# Substitutions in a minibinder against an ABC transporter protein

The target is an ABC transporter domain-containing protein.

Target sequence: MSPIISVANVSKTYASGFTALKNINLDIRRGEIFALLGPNGAGKTTLISVICGLAVQTEGTVTVDGHDIVKDYRAARSLIGLVPQELHTDAWESPWSTASFSRGLFGKPSNPAHIEKVLKELSLWDKRKSQIITLSGGMKRRVMIAKALAHEPQILFLDEPTAGVDVELRKAMWEVVRGLRDAGVTIILTTHYIEEAEEMADRVGVINKGEIVLVEEKAKLMQKLGRKQLKLHLQEKLAAIPAALAAHHLELSPDGDELIYTYDTKGERTGITALLNDLNASGVRFNDLNTTQSSLEEIFVSLVHQ

Starting binder, 78 residues: SELDAFVNEYRYELDILPDPSKNIPQYKELLRRMFKGLQEFFPTKKEIRAYADYLMEKYRDEPAFRAFLREFKREYLN

Computed backbone of the complex, before any changes:
Amino acid sequence: MSPIISVANVSKTYASGFTALKNINLDIRRGEIFALLGPNGAGKTTLISVICGLAVQTEGTVTVDGHDIVKDYRAARSLIGLVPQELHTDAWESPWSTASFSRGLFGKPSNPAHIEKVLKELSLWDKRKSQIITLSGGMKRRVMIAKALAHEPQILFLDEPTAGVDVELRKAMWEVVRGLRDAGVTIILTTHYIEEAEEMADRVGVINKGEIVLVEEKAKLMQKLGRKQLKLHLQEKLAAIPAALAAHHLELSPDGDELIYTYDTKGERTGITALLNDLNASGVRFNDLNTTQSSLEEIFVSLVHQ
Amino acid sequence: SELDAFVNEYRYELDILPDPSKNIPQYKELLRRMFKGLQEFFPTKKEIRAYADYLMEKYRDEPAFRAFLREFKREYLN
Repeated sequence: MSPIISVANVSKTYASGFTALKNINLDIRRGEIFALLGPNGAGKTTLISVICGLAVQTEGTVTVDGHDIVKDYRAARSLIGLVPQELHTDAWESPWSTASFSRGLFGKPSNPAHIEKVLKELSLWDKRKSQIITLSGGMKRRVMIAKALAHEPQILFLDEPTAGVDVELRKAMWEVVRGLRDAGVTIILTTHYIEEAEEMADRVGVINKGEIVLVEEKAKLMQKLGRKQLKLHLQEKLAAIPAALAAHHLELSPDGDELIYTYDTKGERTGITALLNDLNASGVRFNDLNTTQSSLEEIFVSLVHQ
Repeated sequence: SELDAFVNEYRYELDILPDPSKNIPQYKELLRRMFKGLQEFFPTKKEIRAYADYLMEKYRDEPAFRAFLREFKREYLN
């Protein structure tokens, strides 16, 4: 399946001399939710700006559904809806007038049926003629999404869509985003908030210091880079790990009451059976054992500290 | 800030609008909406004019936006 967005060898150096992007290569697949994850200052905003045609790359090419974002800007931009991190709505306008005007800015013929469909999908239809100043903050954000969808784009960019939003409103936004993806919209979101990527993304791209560190399917990322820990809660505290157990490379907790065995989950060779046999042979007894898996946060921290 | 987000949204909308001379109704509607929006931040035309002048200097490298601000001042602040 061909990508809907292709970023090839893109670099961006600002007039100040600051290089924000360093030879970026990235493809976005049709109909996926792609999360661009990275710390503040890593290049997330610059990369979105280049892909959306708001900033011109110093080197390389960007295509959107085969249209070069520089040479064929109008065609490329007509396929893109953008919801920025900091929102503005015209308070005396209505959801209807806001979406309809936005569609007109893109040069699209009037399509009231589409505007109605979008407003209904966002639970704005009953308020379509109400002044936006009367809407809740959550509804104002939905107006911005409706505005971004008004010209029938194939791609929706969400710049940190749940930054500064409480838990319940975050969950509501995640459901809106999933609904749009299920309707066939390709979604790119940026975030420095790991839970957002874990909850929504099909694929994750990690960006740090202007470079793409990793792009992978979320499930494969967890499988390949995630490690499991077997934690054994000891019946009697240990001062040190017995020499007979050295081959297992165990960690002992600071209090001496827990042994930690880190292992890969690939195949039948986890080493757990050998470990348990050696523990029994050494007389080390435990009350309880638990398994945990590396979080996306731990994987992310590992990747950006290289 | 809310004011920065306001300005950035109008810069974005102006950037996507094709040739203003061929899209006069849309261009005039952007001017009208900008005026209504700035009235939420500034109580007087004098203050709005001062802010528009500030924006013209801040975005001196954006000819289309500067032209838009000149027309804005002509239509709503004179």

The target's site has a hydrophobic patch formed by F101, L105 and F106. Around it lie Y73, R74 and R77 on a helix, K147 on another, and a loop carrying E86, H88, D90, W92 and E93. The binder meets this surface mainly with helices 1 and 2.

All structures and outcomes here come from computing and comparing predicted interfaces, not from measurement. Each round modifies the template, meaning the best design so far.

## Round 1: A5H and I16M

On binder helix 1, A5 rests against target E86, while I16 contacts target L105 and F106 and hydrogen-bonds to R74 through its backbone. In the model, these substitutions lower affinity sharply, so the starting design remains the template. No reliable pose emerges, leaving no contacts to explain the loss or assign it to either change.

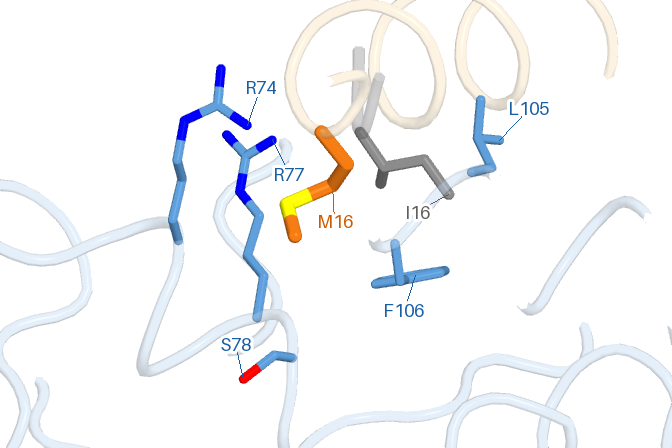
I16M near target R74, L105 and F106, with the old side chain gray, the new one orange and target residues blue. Dashes in these pictures mark polar contacts in a single prediction; some don't hold up in repeat predictions, and the text doesn't count them.

## Round 2: Y10K

Y10, on binder helix 1, hydrogen-bonds to target D90. According to the prediction, Y10K makes the binder better at holding the target, and it joins the template. K10 forms a salt bridge with D90. Pairing opposite charges on this acidic loop probably outweighs the contacts lost between binder E9 and target H88, and between binder L30 and target L105.

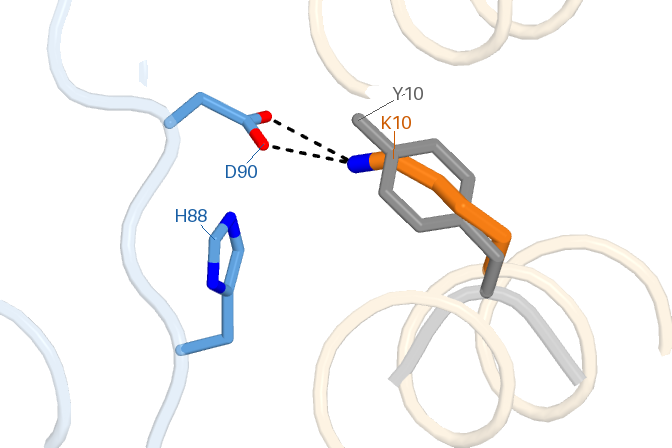
Y10K beside target H88 and D90.

## Round 3: E9Q and I16M

On binder helix 1, E9 forms a salt bridge with target K147, and I16 engages target R74, L105 and F106. With this pair, predicted binding goes down steeply, and the template stands. Q9 only grazes target M144 and K147. M16 contacts target R77 and F106 but loses L105 and the backbone bond to R74. Both large losses so far share I16M, suggesting that the longer, unbranched methionine fits poorly, though it is not tested alone.

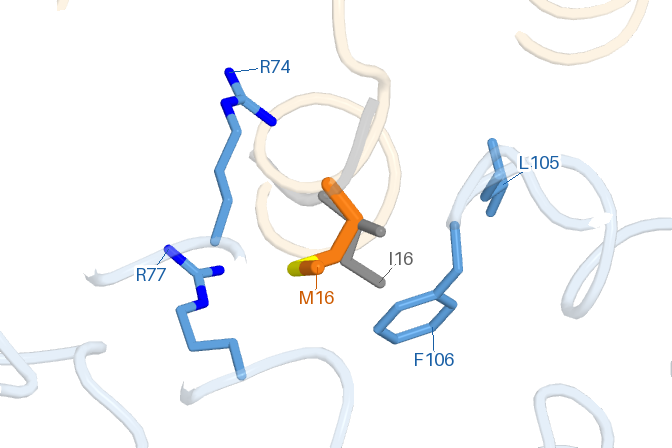
I16M among target R74, R77, L105 and F106.

## Round 4: D15S

D15, on binder helix 1, has a hydrogen bond to target Y73, a backbone bond to R74 and a salt bridge with R77. With D15S applied, binding is expected to be roughly maintained, and the template keeps D15. S15 makes only faint contact with target Y73 and R77, so the aspartate's charge appears dispensable.

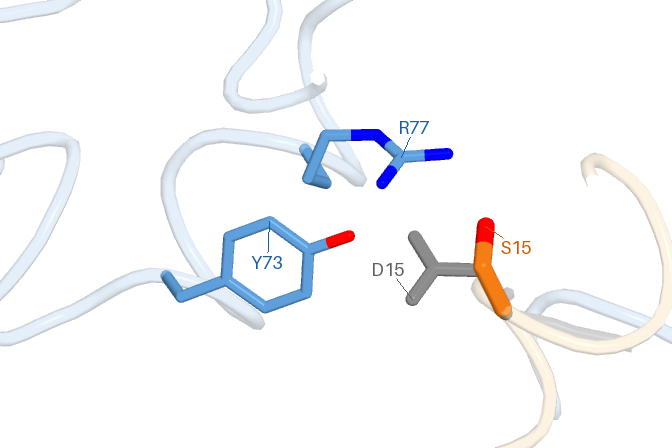
D15S next to target Y73 and R77.

## Round 5: A5M and E9Q

On binder helix 1, A5 touches target E86 and E9 pairs with target K147. Computed affinity shows no real departure from the template, and neither substitution is kept. M5 still lies against E86, while Q9 just brushes target H88, D90 and K147. Unless M5 compensates, the salt bridge matters little, which points further toward I16M as the problem in round 3.

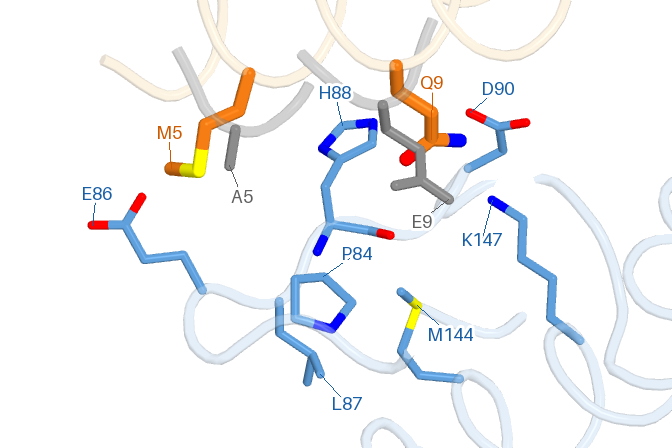
E9Q and A5M with target E86, H88, D90 and K147.

## Round 6: E9M and D15S

These two acidic residues on binder helix 1 form salt bridges, E9 with target K147 and D15 with target R77. Replacing both leaves modelled affinity about unchanged, so the template stays. M9 settles against target P84, S15 hydrogen-bonds to target R77, and binder R33 adds packing against target D90. The new contacts may offset the lost bridges, or those bridges may contribute little.

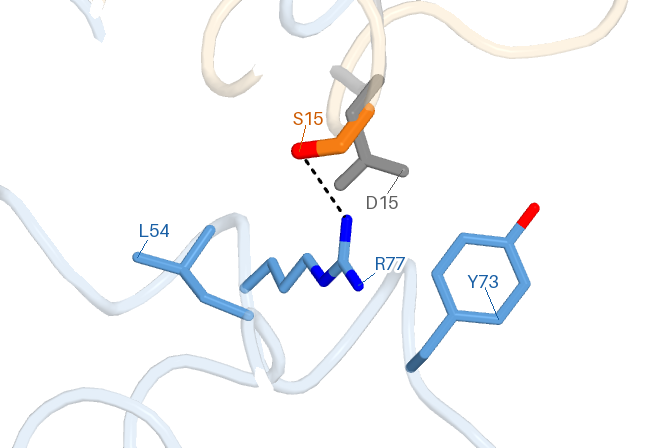
D15S with target L54, Y73 and R77.

## Round 7: I16V

I16, on binder helix 1, sits against target L105 and F106 with its backbone bonded to R74. The prediction finds I16V no better or worse at holding the target, and I16 stays. V16 preserves all of these interactions. Valine, like isoleucine and unlike methionine, branches close to the backbone, and that compact shape seems to suit this spot.

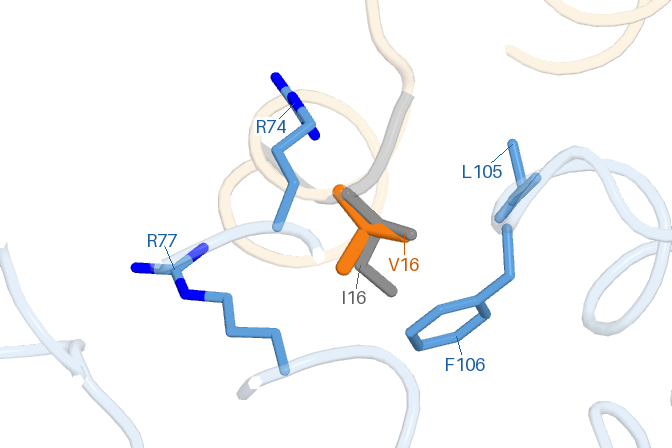
I16V among target R74, R77, L105 and F106.

## Round 8: R33S

R33, on binder helix 2, forms salt bridges with target D90 and E93, leans on E93 and F101, and hydrogen-bonds to the backbone of S97. With R33S, computed binding falls a long way, and the template retains arginine. S33 scarcely reaches target D90. Serine is probably too short to provide either the charge pairing or the packing.

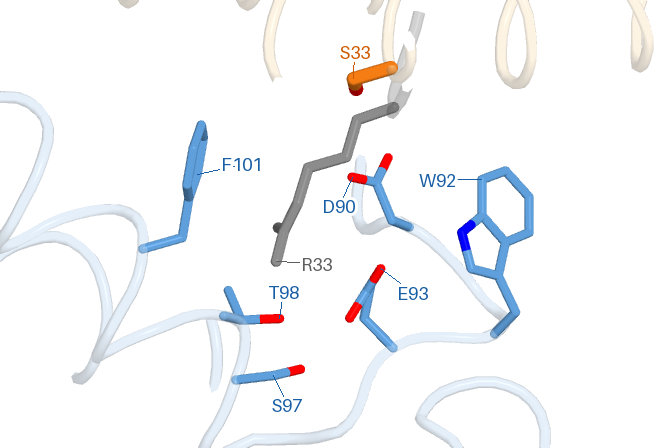
R33S with target D90, E93, S97 and F101.

## Round 9: D15I

Binder D15, on helix 1, makes polar contacts with target Y73, R74 and R77. With D15I applied, binding is predicted to be reduced, so the substitution is dropped. I15 finds no lasting contact, and binder R33 loses its bond to target S97. Since serine is tolerated, the likely cause is a bulky nonpolar group in polar surroundings, more than the missing charge.

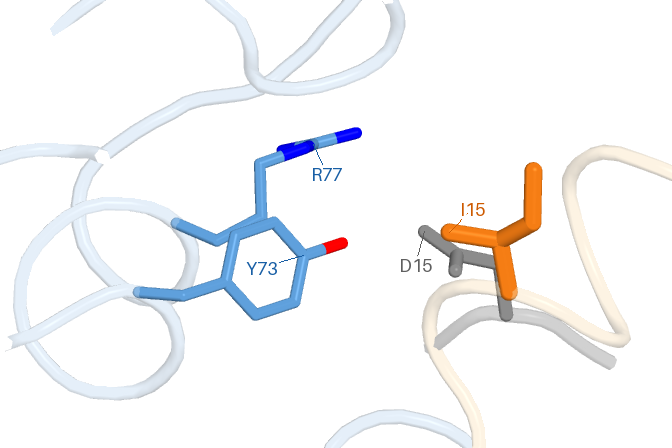
D15I beside target Y73 and R77.

## Round 10: R33L and K36M

On binder helix 2, R33 engages target D90, E93, S97 and F101, and K36 lies against target W92. Predicted affinity is about level with the template, which stays as it is. L33 nestles against target D90, E93 and F101, and M36 keeps the W92 contact. Set beside R33S, this suggests that bulk at position 33 can stand in for charge, although K36M could be compensating.

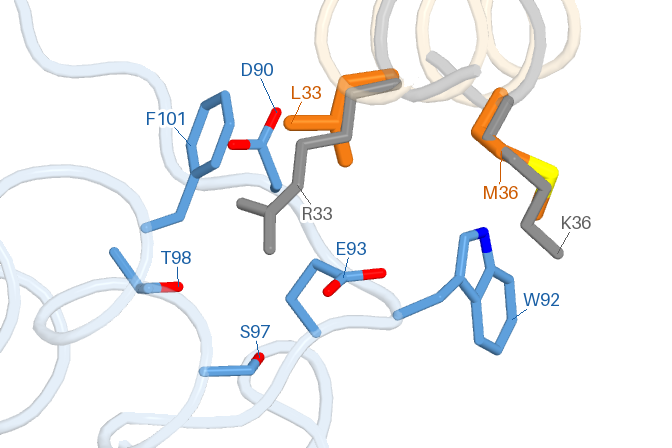
R33L and K36M with target D90, W92, E93 and F101.

## Round 11: Y12R and F72V

Binder Y12, on helix 1, touches target L54, while F72, on helix 4, has no stable contact with the target. Together the substitutions raise predicted affinity, and both enter the template. R12 keeps L54 and also reaches target P84, while V72 stays off the interface. Arginine's longer reach is a plausible reason, but an indirect effect of V72 cannot be excluded.

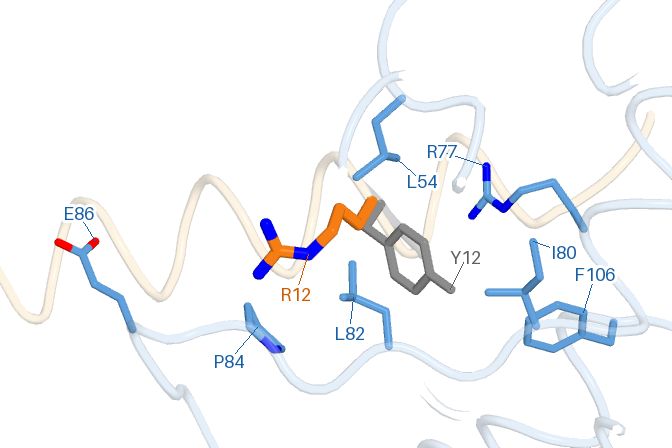
Y12R with target L54, R77, L82 and P84.

## Round 12: P18G and Q26A

P18, in a binder loop, skims target R74 and L105, and Q26, on helix 2, lightly touches target F101 and G104. According to the prediction, the pair makes the binder hold the target better, and both are carried forward. G18 only grazes R74, but A26 sits against L105. Binder N23 gains a hydrogen bond to the backbone of target G104, and binder D15 now presses against target Y73. A freer loop and a smaller side chain may let this region settle closer, though their shares cannot be separated.

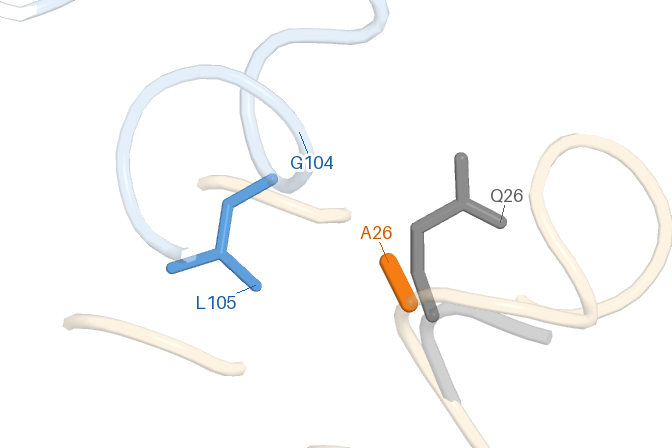
Q26A next to target G104 and L105.

## Round 13: F68M

F68, on binder helix 4, makes no sustained contact with the target. With F68M, modelled binding goes up, and the variant becomes the template. M68 has no sustained contact either, so the interface contacts do not explain the gain. A change in the binder's internal packing is one possibility.

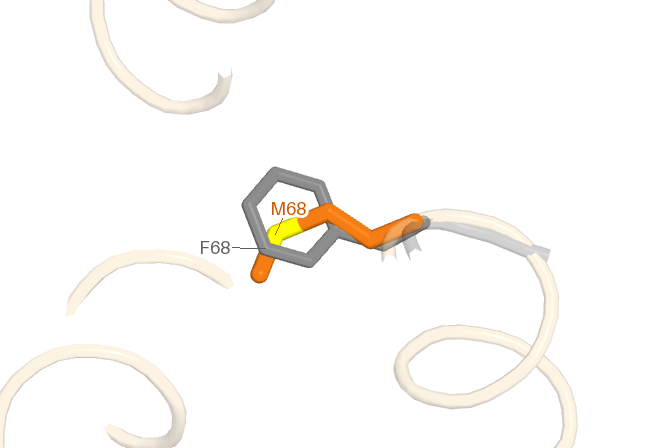
F68M, with no target residue near enough to be drawn.

## Round 14: A5G and A26M

Binder A5, on helix 1, touches target E86, and A26, on helix 2, touches target L105. With both substitutions applied, binding is expected to be greatly reduced, and neither is kept. G5 loses E86 and hardly reaches target H88. M26 contacts target F101, G104 and L105, but binder N23 loses its bond to G104 and binder E13 loses contact with F101. Methionine may wedge the surfaces apart, glycine may destabilize helix 1, or both.

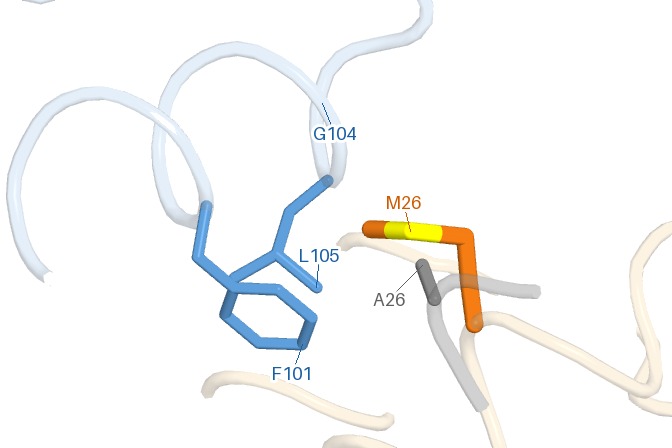
A26M with target F101, G104 and L105.

## The resulting design

The best design is the round 13 variant, carrying Y10K, Y12R, P18G, Q26A, F68M and F72V. It ranks far above the start in predicted binding, and its interface is modelled with confidence.

Final sequence: SELDAFVNEKRRELDILGDPSKNIPAYKELLRRMFKGLQEFFPTKKEIRAYADYLMEKYRDEPAFRAMLREVKREYLN

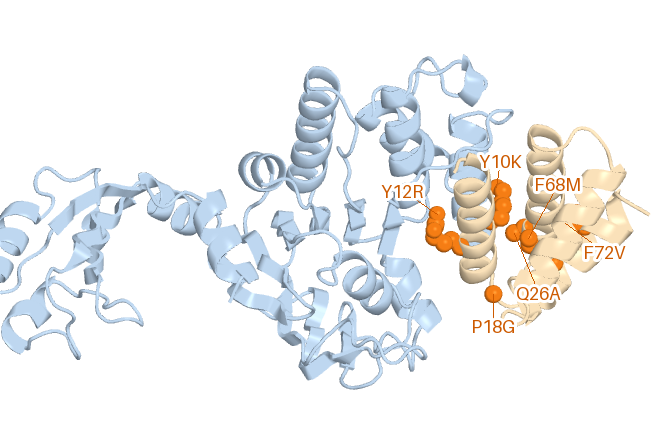
The whole final complex, with the target pale blue, the binder pale orange and side chains that differ from the start as orange spheres.

## What this target wants from a binder

The predictions favor covering the target's F101, L105 and F106 patch with closely fitting nonpolar side chains. These are isoleucine or valine at binder position 16 and probably a small residue at 26, alongside L17 and L30. Hydrogen bonds flank the patch, from the backbone of binder residues 15 and 16 to target R74, and from binder N23 to target G104.

Facing the target's acidic loop, they favor lysine at binder position 10 and a substantial side chain at 33, either arginine or, together with M36, leucine. Position 15 suits a small polar residue, while the charge at 9 appears optional. Binder R12 with V72, and G18 with A26, are favored as pairs, and M68 helps from outside the interface.

The predictions argue against serine at 33 and isoleucine at 15. Methionine at 16 is also likely worth avoiding. Methionine at 26 and glycine or histidine at 5 are less certain liabilities, since each appears only once and with another substitution.